The target is the protein component of ribonuclease P, the enzyme that trims the 5′ leader from precursor tRNA, from a bacterium of the Terrabacteria group. The site spans a strand surface, adjoining loops and parts of nearby helices, and it combines many basic side chains with a small hydrophobic patch.

Target sequence: MLEKKNRLLKRKEFSYVFHRGKRFSTKLVVLNYTPTKLPQFRVGFSVSKKIGKAVIRNKVKRRMREIVRSLKNQINDQYNYVFVARAGIEVASYDEIKQSIVYCLEKCGLTKKEPN

The binder is a nanobody, which starts as: QVQLQESGGGLVQPGGSLRLSCAASGSLSGDYSTGWYRQAPGKQREPVAISFSPDRLRYAEPVKGRFTISRDNAQNKVYLQMNSLKPEDTAVYYCWLQLERDIGDSWGQGTQVTVSS

This is the structural model for those sequences.
């Protein structure tokens, strides 16, 4: 599971990223991100009622959280993130969702580089 | 804005087939996902078949092997071929389209499919 220190928990934290952050869209997810003063990133996941009933929404959210957990050491710590699920994600594979999340991070310059 | 119009619904016996059509019009610049959702009485709308691109097709488990989505990008149409229909396939079927760089979705008005003896 993604550790609590890496989770956005409060409504105000989500709202700040949405209103002050930059946005990048893919077919499965939308990434919102903004700089943070914290020593490590925090991430939140938004899955609207349009995606389905609570069971489906929780499944999608759980998949996205596990993907981010698997990428933790590659994610730039200087930002906070909100990933928003788009309609259609409920039939996508785990790997497709992961590739979409990775693509967002790479295209927005939000991955760590190897130390030289 | 994108407008969507479905056709091809109707009443069919179990084991029968139907083909749904959806015509898209309006501002279709850029890449898009499109496909079909359905809503049965008293249930939430659920995905049936989605084309993320012309060659990336995905199906909900209950319809795999029975339904086929296809799209005609030249005419901006998407089709759903429904074979081996079952009573549980009875629902209103909605055409759906989503531009990659726009966070909004477009939905059709729906077409009724009824599978009954």
């Amino acid at each position: 599971m993604l550790e609590k220190k890496n989770r956005l928990l409060k409504r105000k934290e989500f709202s700040y990223v949405f209103h002050r952050g930059k946005r990048f869209s893919t077919k499965l997810v939308v990434l919102n991100y903004t700089p943070t003063k914290l020593p490590q990133f925090r991430v939140g996941f938004s899955v609207s009622k349009k995606i389905g009933k609570a069971v489906i929404r929780n499944k999608v959210k759980r998949r996205m959280r596990e993907i981010v957990r698997s990428l933790k050491n590659q994610i730039n710590d200087q930002y906070n993130y909100v990933f928003v699920a788009r309609a259609g994600i409920e039939v996508a594979s785990y790997d497709e969702i992961k590739q979409s999340i990775v693509y967002c991070l790479e295209k927005c310059g939000l991955t760590k580089k190897e130390p030289n | 804005q994108v407008q969507l119009q479905e056709s091809g619904g109707g009443l069919v016996q179990p084991g029968g087939s139907l083909r749904l059509s959806c015509a898209a019009s309006g501002s279709l610049s850029g890449d898009y996902s499109t496909g079909w959702y359905r809503q049965a009485p008293g249930k939430q709308r659920e995905p049936v078949a989605i084309s993320f691109s012309p060659d990336r097709l995905r199906y909900a488990e209950p319809v795999k092997g029975r339904f086929t989505i296809s799209r005609d990008n030249a005419q901006n149409k998407v089709y759903l071929q429904m074979n081996s229909l079952k009573p549980e396939d009875t629902a209103v079927y909605y055409c759906w389209l989503q531009l990659e760089r726009d966070i909004g979705d477009s939905w059709g008005q729906g077409t009724q499919v009824t599978v009954s003896s």

Residues are numbered sequentially along each chain, without an antibody scheme. All structures and effects on binding are computed rather than measured, each verdict reflecting how a structure prediction model rates the interface. Every step edits the baseline, the best design so far.

## Step 1: positions 56, 98 and 102

The edits are R to K at position 56, Q to R at position 98 and D to P at position 102. R56 in CDR2 lies near the target's like-charged K27. In CDR3, Q98 contacts target R86 and A87, while the D102 backbone hydrogen-bonds to R86. Predicted affinity falls sharply, and the binder cannot be placed reliably. Proline lacks a backbone NH and arginine may repel R86, but neither effect is isolated.

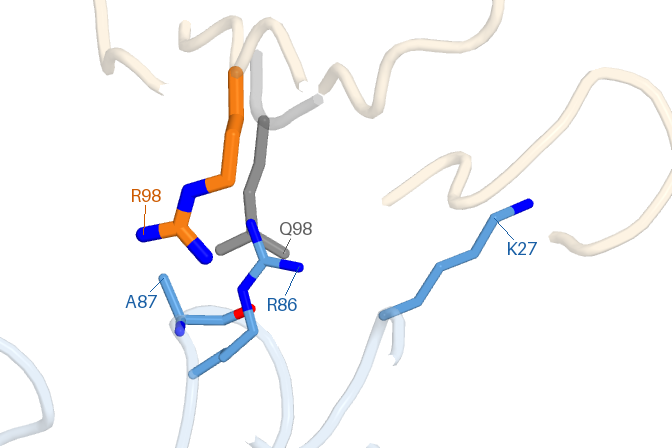
Q to R at position 98 with target K27, R86 and A87, showing the old side chain in gray, the new in orange and target residues in blue. Throughout, dashed lines are the polar contacts of just the one model drawn; the discussion ignores those that don't recur across predictions.

## Step 2: position 105

The edit is D to E at position 105, where the CDR3 aspartate only grazes target A87. It is expected to enhance affinity and enters the baseline. E105 forms a salt bridge with target K50, probably because the extra methylene brings its carboxylate within reach. Binder Q98 also gains a hydrogen bond to the target's K27 backbone.

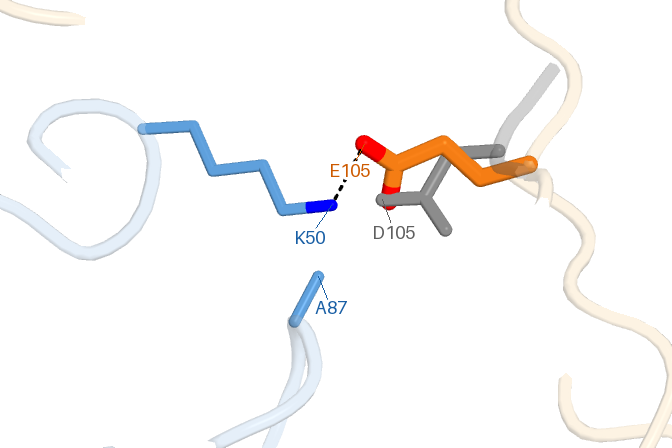
D to E at position 105, with target K50 and A87.

## Step 3: positions 34, 98 and 103

This step combines T to I at position 34, Q to A at position 98 and I to P at position 103. T34 in CDR1 has no lasting target contact. Q98 touches target K27, R86 and A87, and I103 rests against target R23 and V30. The variant is superior by the score, and all three edits are carried forward. I34 remains unengaged, while A98 and P103 touch the target only lightly, so their contacts do not explain the gain. Proline may stiffen CDR3 in a useful shape.

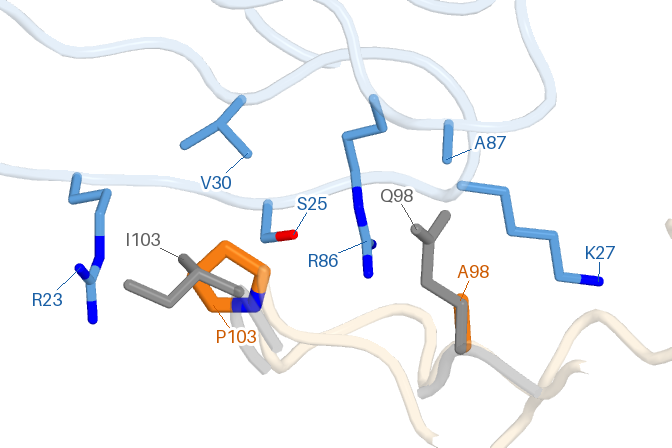
I to P at position 103 and Q to A at position 98, with target R23, K27, V30 and R86.

## Step 4: positions 32, 58 and 101

The edits are Y to Q at position 32, R to N at position 58 and R to E at position 101. Y32 brushes target K27, and R58 lies against target V91 and pairs with E96. R101 rests on target F24 and hydrogen-bonds to the target's S25 backbone and Y103. The result is expected to be a much weaker binder. N58 still engages V91 and E96 but loses the salt bridge, while Q32 and E101 make no stable contact. Losing the two arginines is the likely cost.

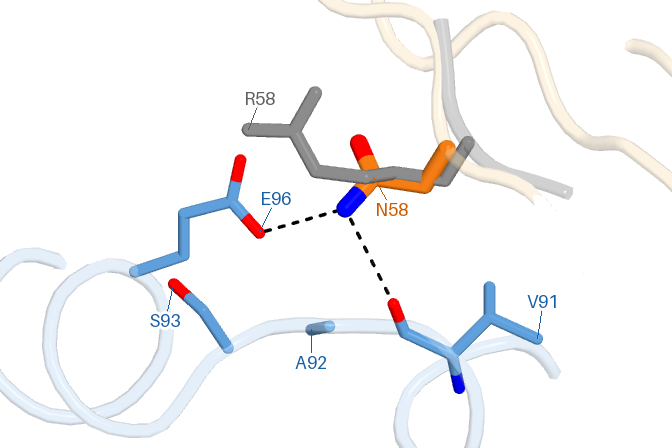
R to N at position 58, with target V91, A92, S93 and E96.

## Step 5: position 52

The edit is F to W at position 52 in CDR2, whose ring sits against target L28, G88 and V91. It is predicted to be very harmful. W52 keeps its backbone hydrogen bond to target K27 and still meets L28 and G88, but trades V91 for A92. The larger indole seems to fit this hydrophobic patch less well.

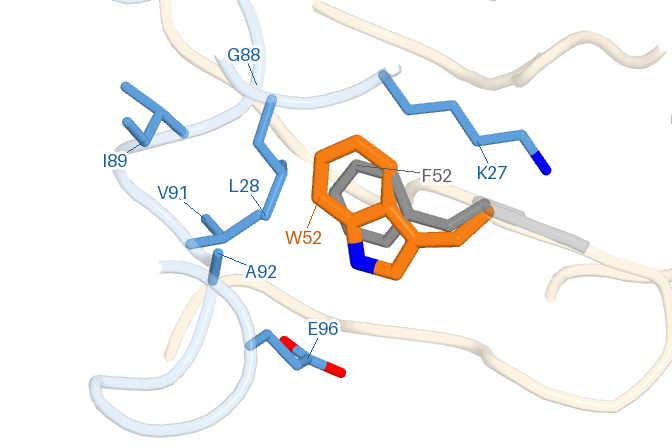
F to W at position 52, with target K27, L28, G88, V91 and A92.

## Step 6: positions 50, 102 and 103

Here I to T at position 50 accompanies D to G at position 102 and P to R at position 103. I50 in CDR2 covers target G88 and V91, the D102 backbone bonds to target R86, and P103 skims the strand surface. The variant is far inferior by the score, with no dependable binding geometry. A less hydrophobic CDR2 and a more flexible CDR3 could both contribute.

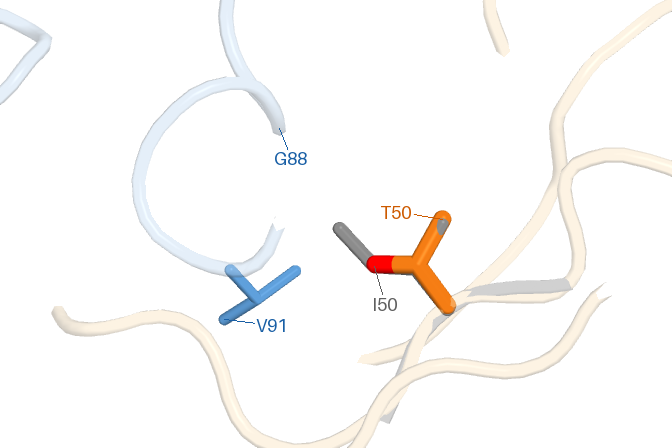
I to T at position 50, laid onto the earlier pose, with target G88 and V91.

## Step 7: position 99

The edit is L to Q at position 99, a CDR3 residue that bonds to target R86 through its backbone. Predicted affinity falls steeply. Q99 keeps that bond, and binder R101 gains a backbone bond with target S25. However, binder E100 loses its bonds to target S25 and R86, and framework Q44 loses one to target K53. Leucine may therefore support the loop's shape from within.

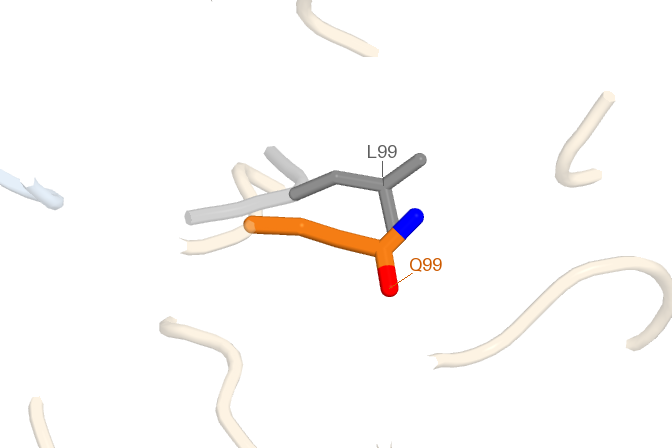
L to Q at position 99, with no target residue close enough to be drawn.

## Step 8: positions 98, 103 and 105

A to L at position 98 comes with two reversions, P to I at position 103 and E to D at position 105. A98 and P103 make light contacts, whereas E105 pairs with target K50. The combination is expected to reduce affinity greatly. L98 now presses on target R86 and I103 on target R23, but the salt bridge disappears, as do hydrogen bonds from binder E100, R101 and G104. The added packing apparently cannot replace this polar network.

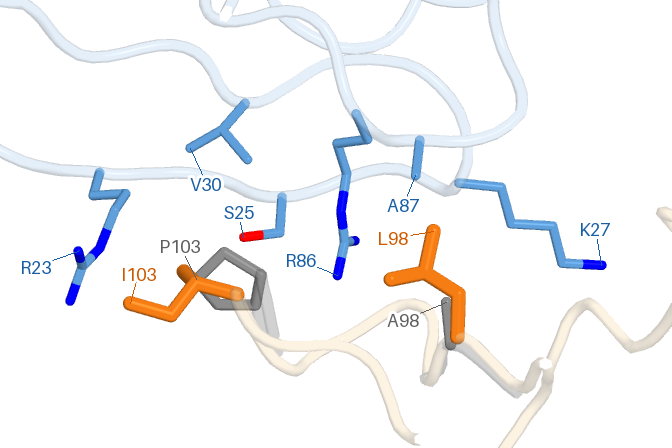
P to I at position 103 and A to L at position 98, with target R23, V30 and R86.

## Step 9: positions 33, 56 and 101

The edits are S to P at position 33, R to K at position 56 and R to M at position 101. S33 grazes target K27, R56 pairs with target E96, and R101 engages target F24, S25 and Y103. Together they are predicted to be very harmful, and no trustworthy complex emerges. Methionine cannot reproduce arginine's hydrogen bonding, though proline may also distort CDR1.

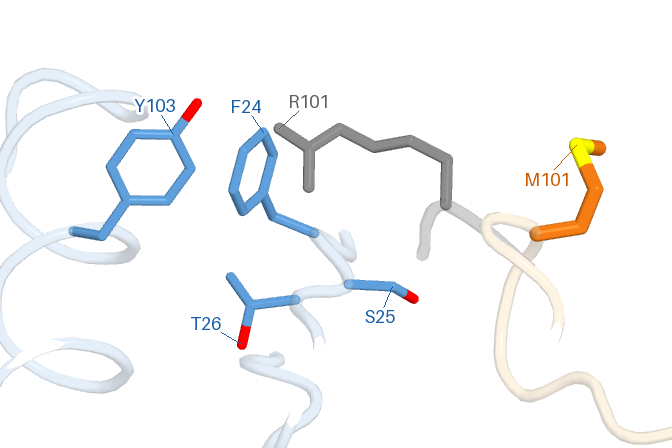
R to M at position 101, with target F24, S25, T26 and Y103.

## Step 10: positions 100, 103 and 104

CDR3 receives E to N at position 100, P to D at position 103 and G to Q at position 104. E100 lies along target T26 and K27, its backbone bonding to S25 and R86. The G104 backbone also bonds to R86, which P103 just brushes. Predicted affinity falls a long way, and the binder's placement is uncertain. Replacing adjacent proline and glycine may upset the backbone geometry around R86.

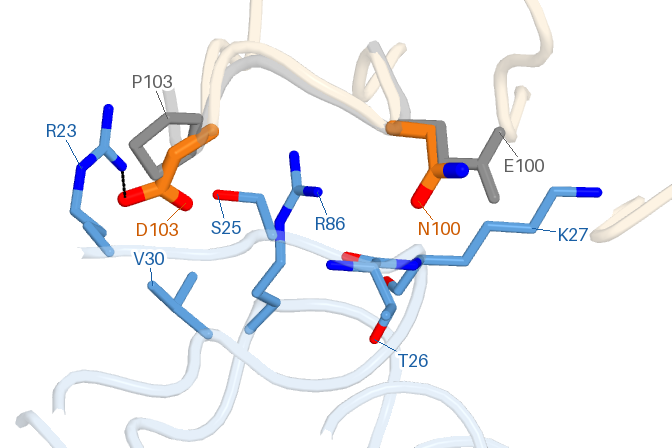
E to N at position 100 and P to D at position 103, with target S25, T26, K27 and R86.

## Step 11: positions 58, 98 and 101

This step makes R to Y at position 58, A to S at position 98 and R to F at position 101. R58 contacts target V91 and E96, A98 scarcely reaches target R86, and R101 holds target F24, S25 and Y103. A much weaker binder is expected. No reliable contacts can be read, but aromatic rings plausibly substitute poorly for two charged hydrogen-bond donors.

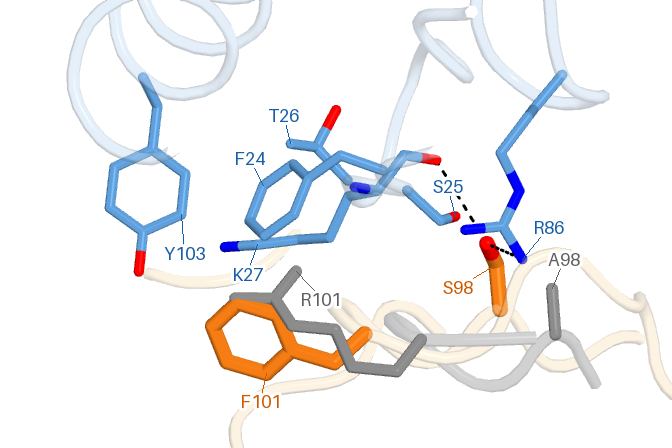
R to F at position 101 and A to S at position 98, with target F24, S25, R86 and Y103.

## Step 12: position 101

The sole edit, R to P at position 101, removes the side chain that meets target F24, S25 and Y103. The variant is far inferior by the score and has no convincing docked arrangement. All four replacements tried so far are consistent with a need for arginine, although this isolated one also constrains the backbone.

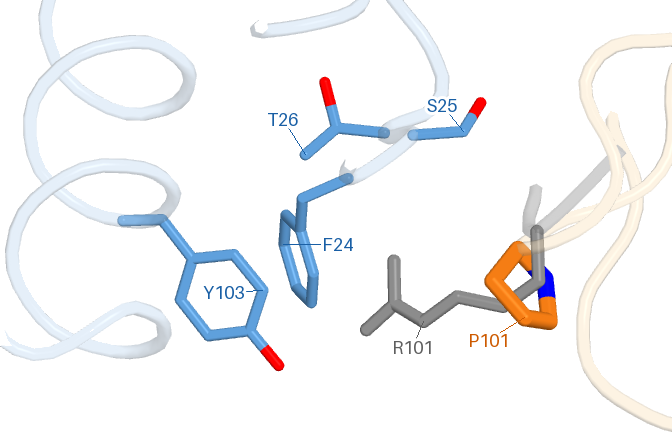
R to P at position 101, laid onto the earlier pose, with target F24, S25 and Y103.

## Step 13: positions 32, 50 and 59

The edits are Y to H at position 32, I to W at position 50 and Y to P at position 59. The tyrosines lightly touch target K27 and V91, respectively, and I50 sits on target G88 and V91. These edits are expected to reduce affinity severely, and the model cannot position the binder with confidence. Tryptophan may crowd the patch, and proline may disrupt the binder's strand.

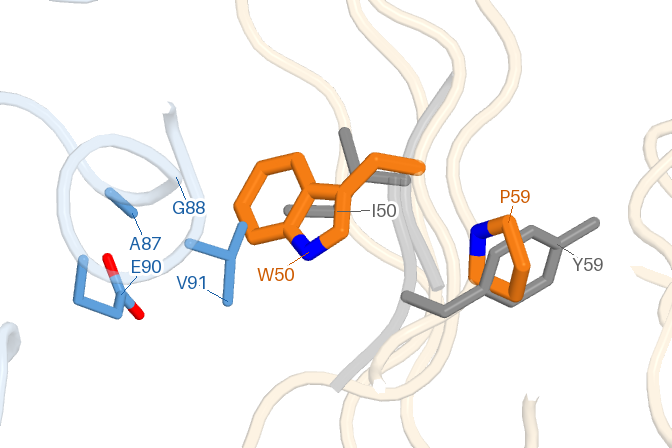
I to W at position 50 and Y to P at position 59, with target A87, G88, E90 and V91.

## Step 14: positions 50, 56 and 99

I to H at position 50 joins R to K at position 56 and L to V at position 99. I50 contacts target G88 and V91, R56 pairs with target E96, and the L99 backbone bonds to target R86. Predicted affinity falls sharply. K56 and V99 preserve those interactions, but H50 disengages. Binder D102 gains a bond to target S25, while binder Q44 and E100 lose contacts. Lost hydrophobic packing is a plausible cause, as is a CDR3 shift like that inferred in step 7.

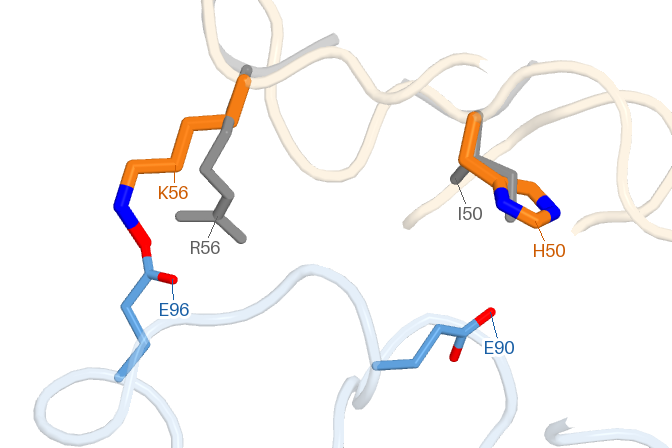
R to K at position 56 and I to H at position 50, with the old binder laid onto the new pose beside target E90 and E96.

## Step 15: position 33

The edit is S to H at position 33, where the CDR1 serine makes marginal contact with target K27. It is predicted to be very harmful and leaves the binding mode unresolved. So slight a contact does not explain the loss, but there may be no room for an imidazole ring.

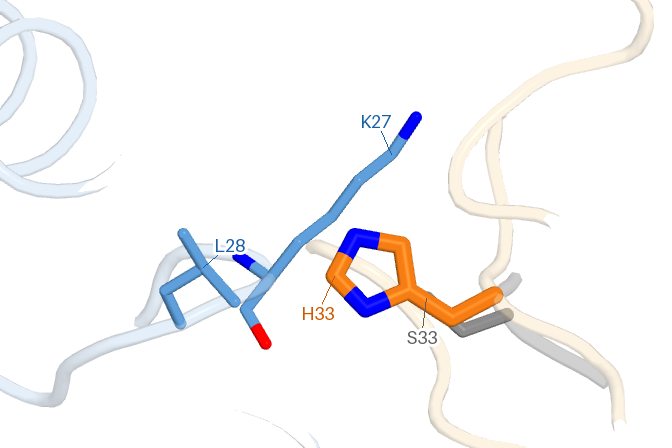
S to H at position 33, with target K27 and L28.

## Step 16: position 100

The edit is E to W at position 100, which lies against target T26 and K27 and bonds through its backbone to S25 and R86. The variant is inferior by the score, though by less than the other rejected designs. W100 keeps both bonds and its K27 contact, and adds a backbone bond with T26. Binder F52 now leans on K27 but loses its hydrogen bond there, and binder D31 loses its packing and salt bridge with K27. The indole may displace this lysine from its polar partners.

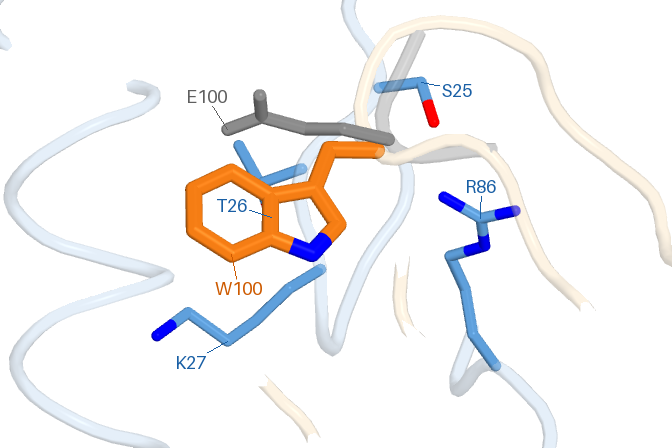
E to W at position 100, with target S25, T26, K27 and R86.

## What the predictions favor

The best design overall comes from step 3: QVQLQESGGGLVQPGGSLRLSCAASGSLSGDYSIGWYRQAPGKQREPVAISFSPDRLRYAEPVKGRFTISRDNAQNKVYLQMNSLKPEDTAVYYCWLALERDPGESWGQGTQVTVSS

It carries T to I at position 34, Q to A at position 98, I to P at position 103 and D to E at position 105. It is expected to be a much stronger binder than the starting design, although its interface is modelled with only moderate confidence.

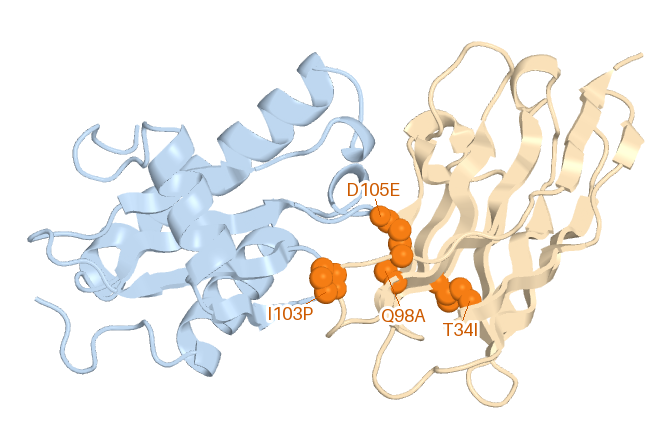
The whole final complex, with the target pale blue, the binder pale orange and the side chains that differ from the start as orange spheres.

The predictions favor moderately sized hydrophobic side chains, binder I50 and F52, over the target patch of L28, G88 and V91. Around it they favor matched charges: binder D31 with target K27, binder R56 and R58 with target E96, and binder E105 with target K50. Only the last pairing is tested by a single edit of its own. In CDR3 they favor arginine at 101 against target F24, S25 and Y103, and a backbone that offers hydrogen bonds to target R86. Binder L99 and E100 appear worth keeping, while I34, A98 and P103 are supported only as a group.

The predictions argue against tryptophan at binder positions 52 and 100, histidine at 33, glutamine at 99, and combinations that remove I50, R101 or the proline–glycine pair at 103 and 104.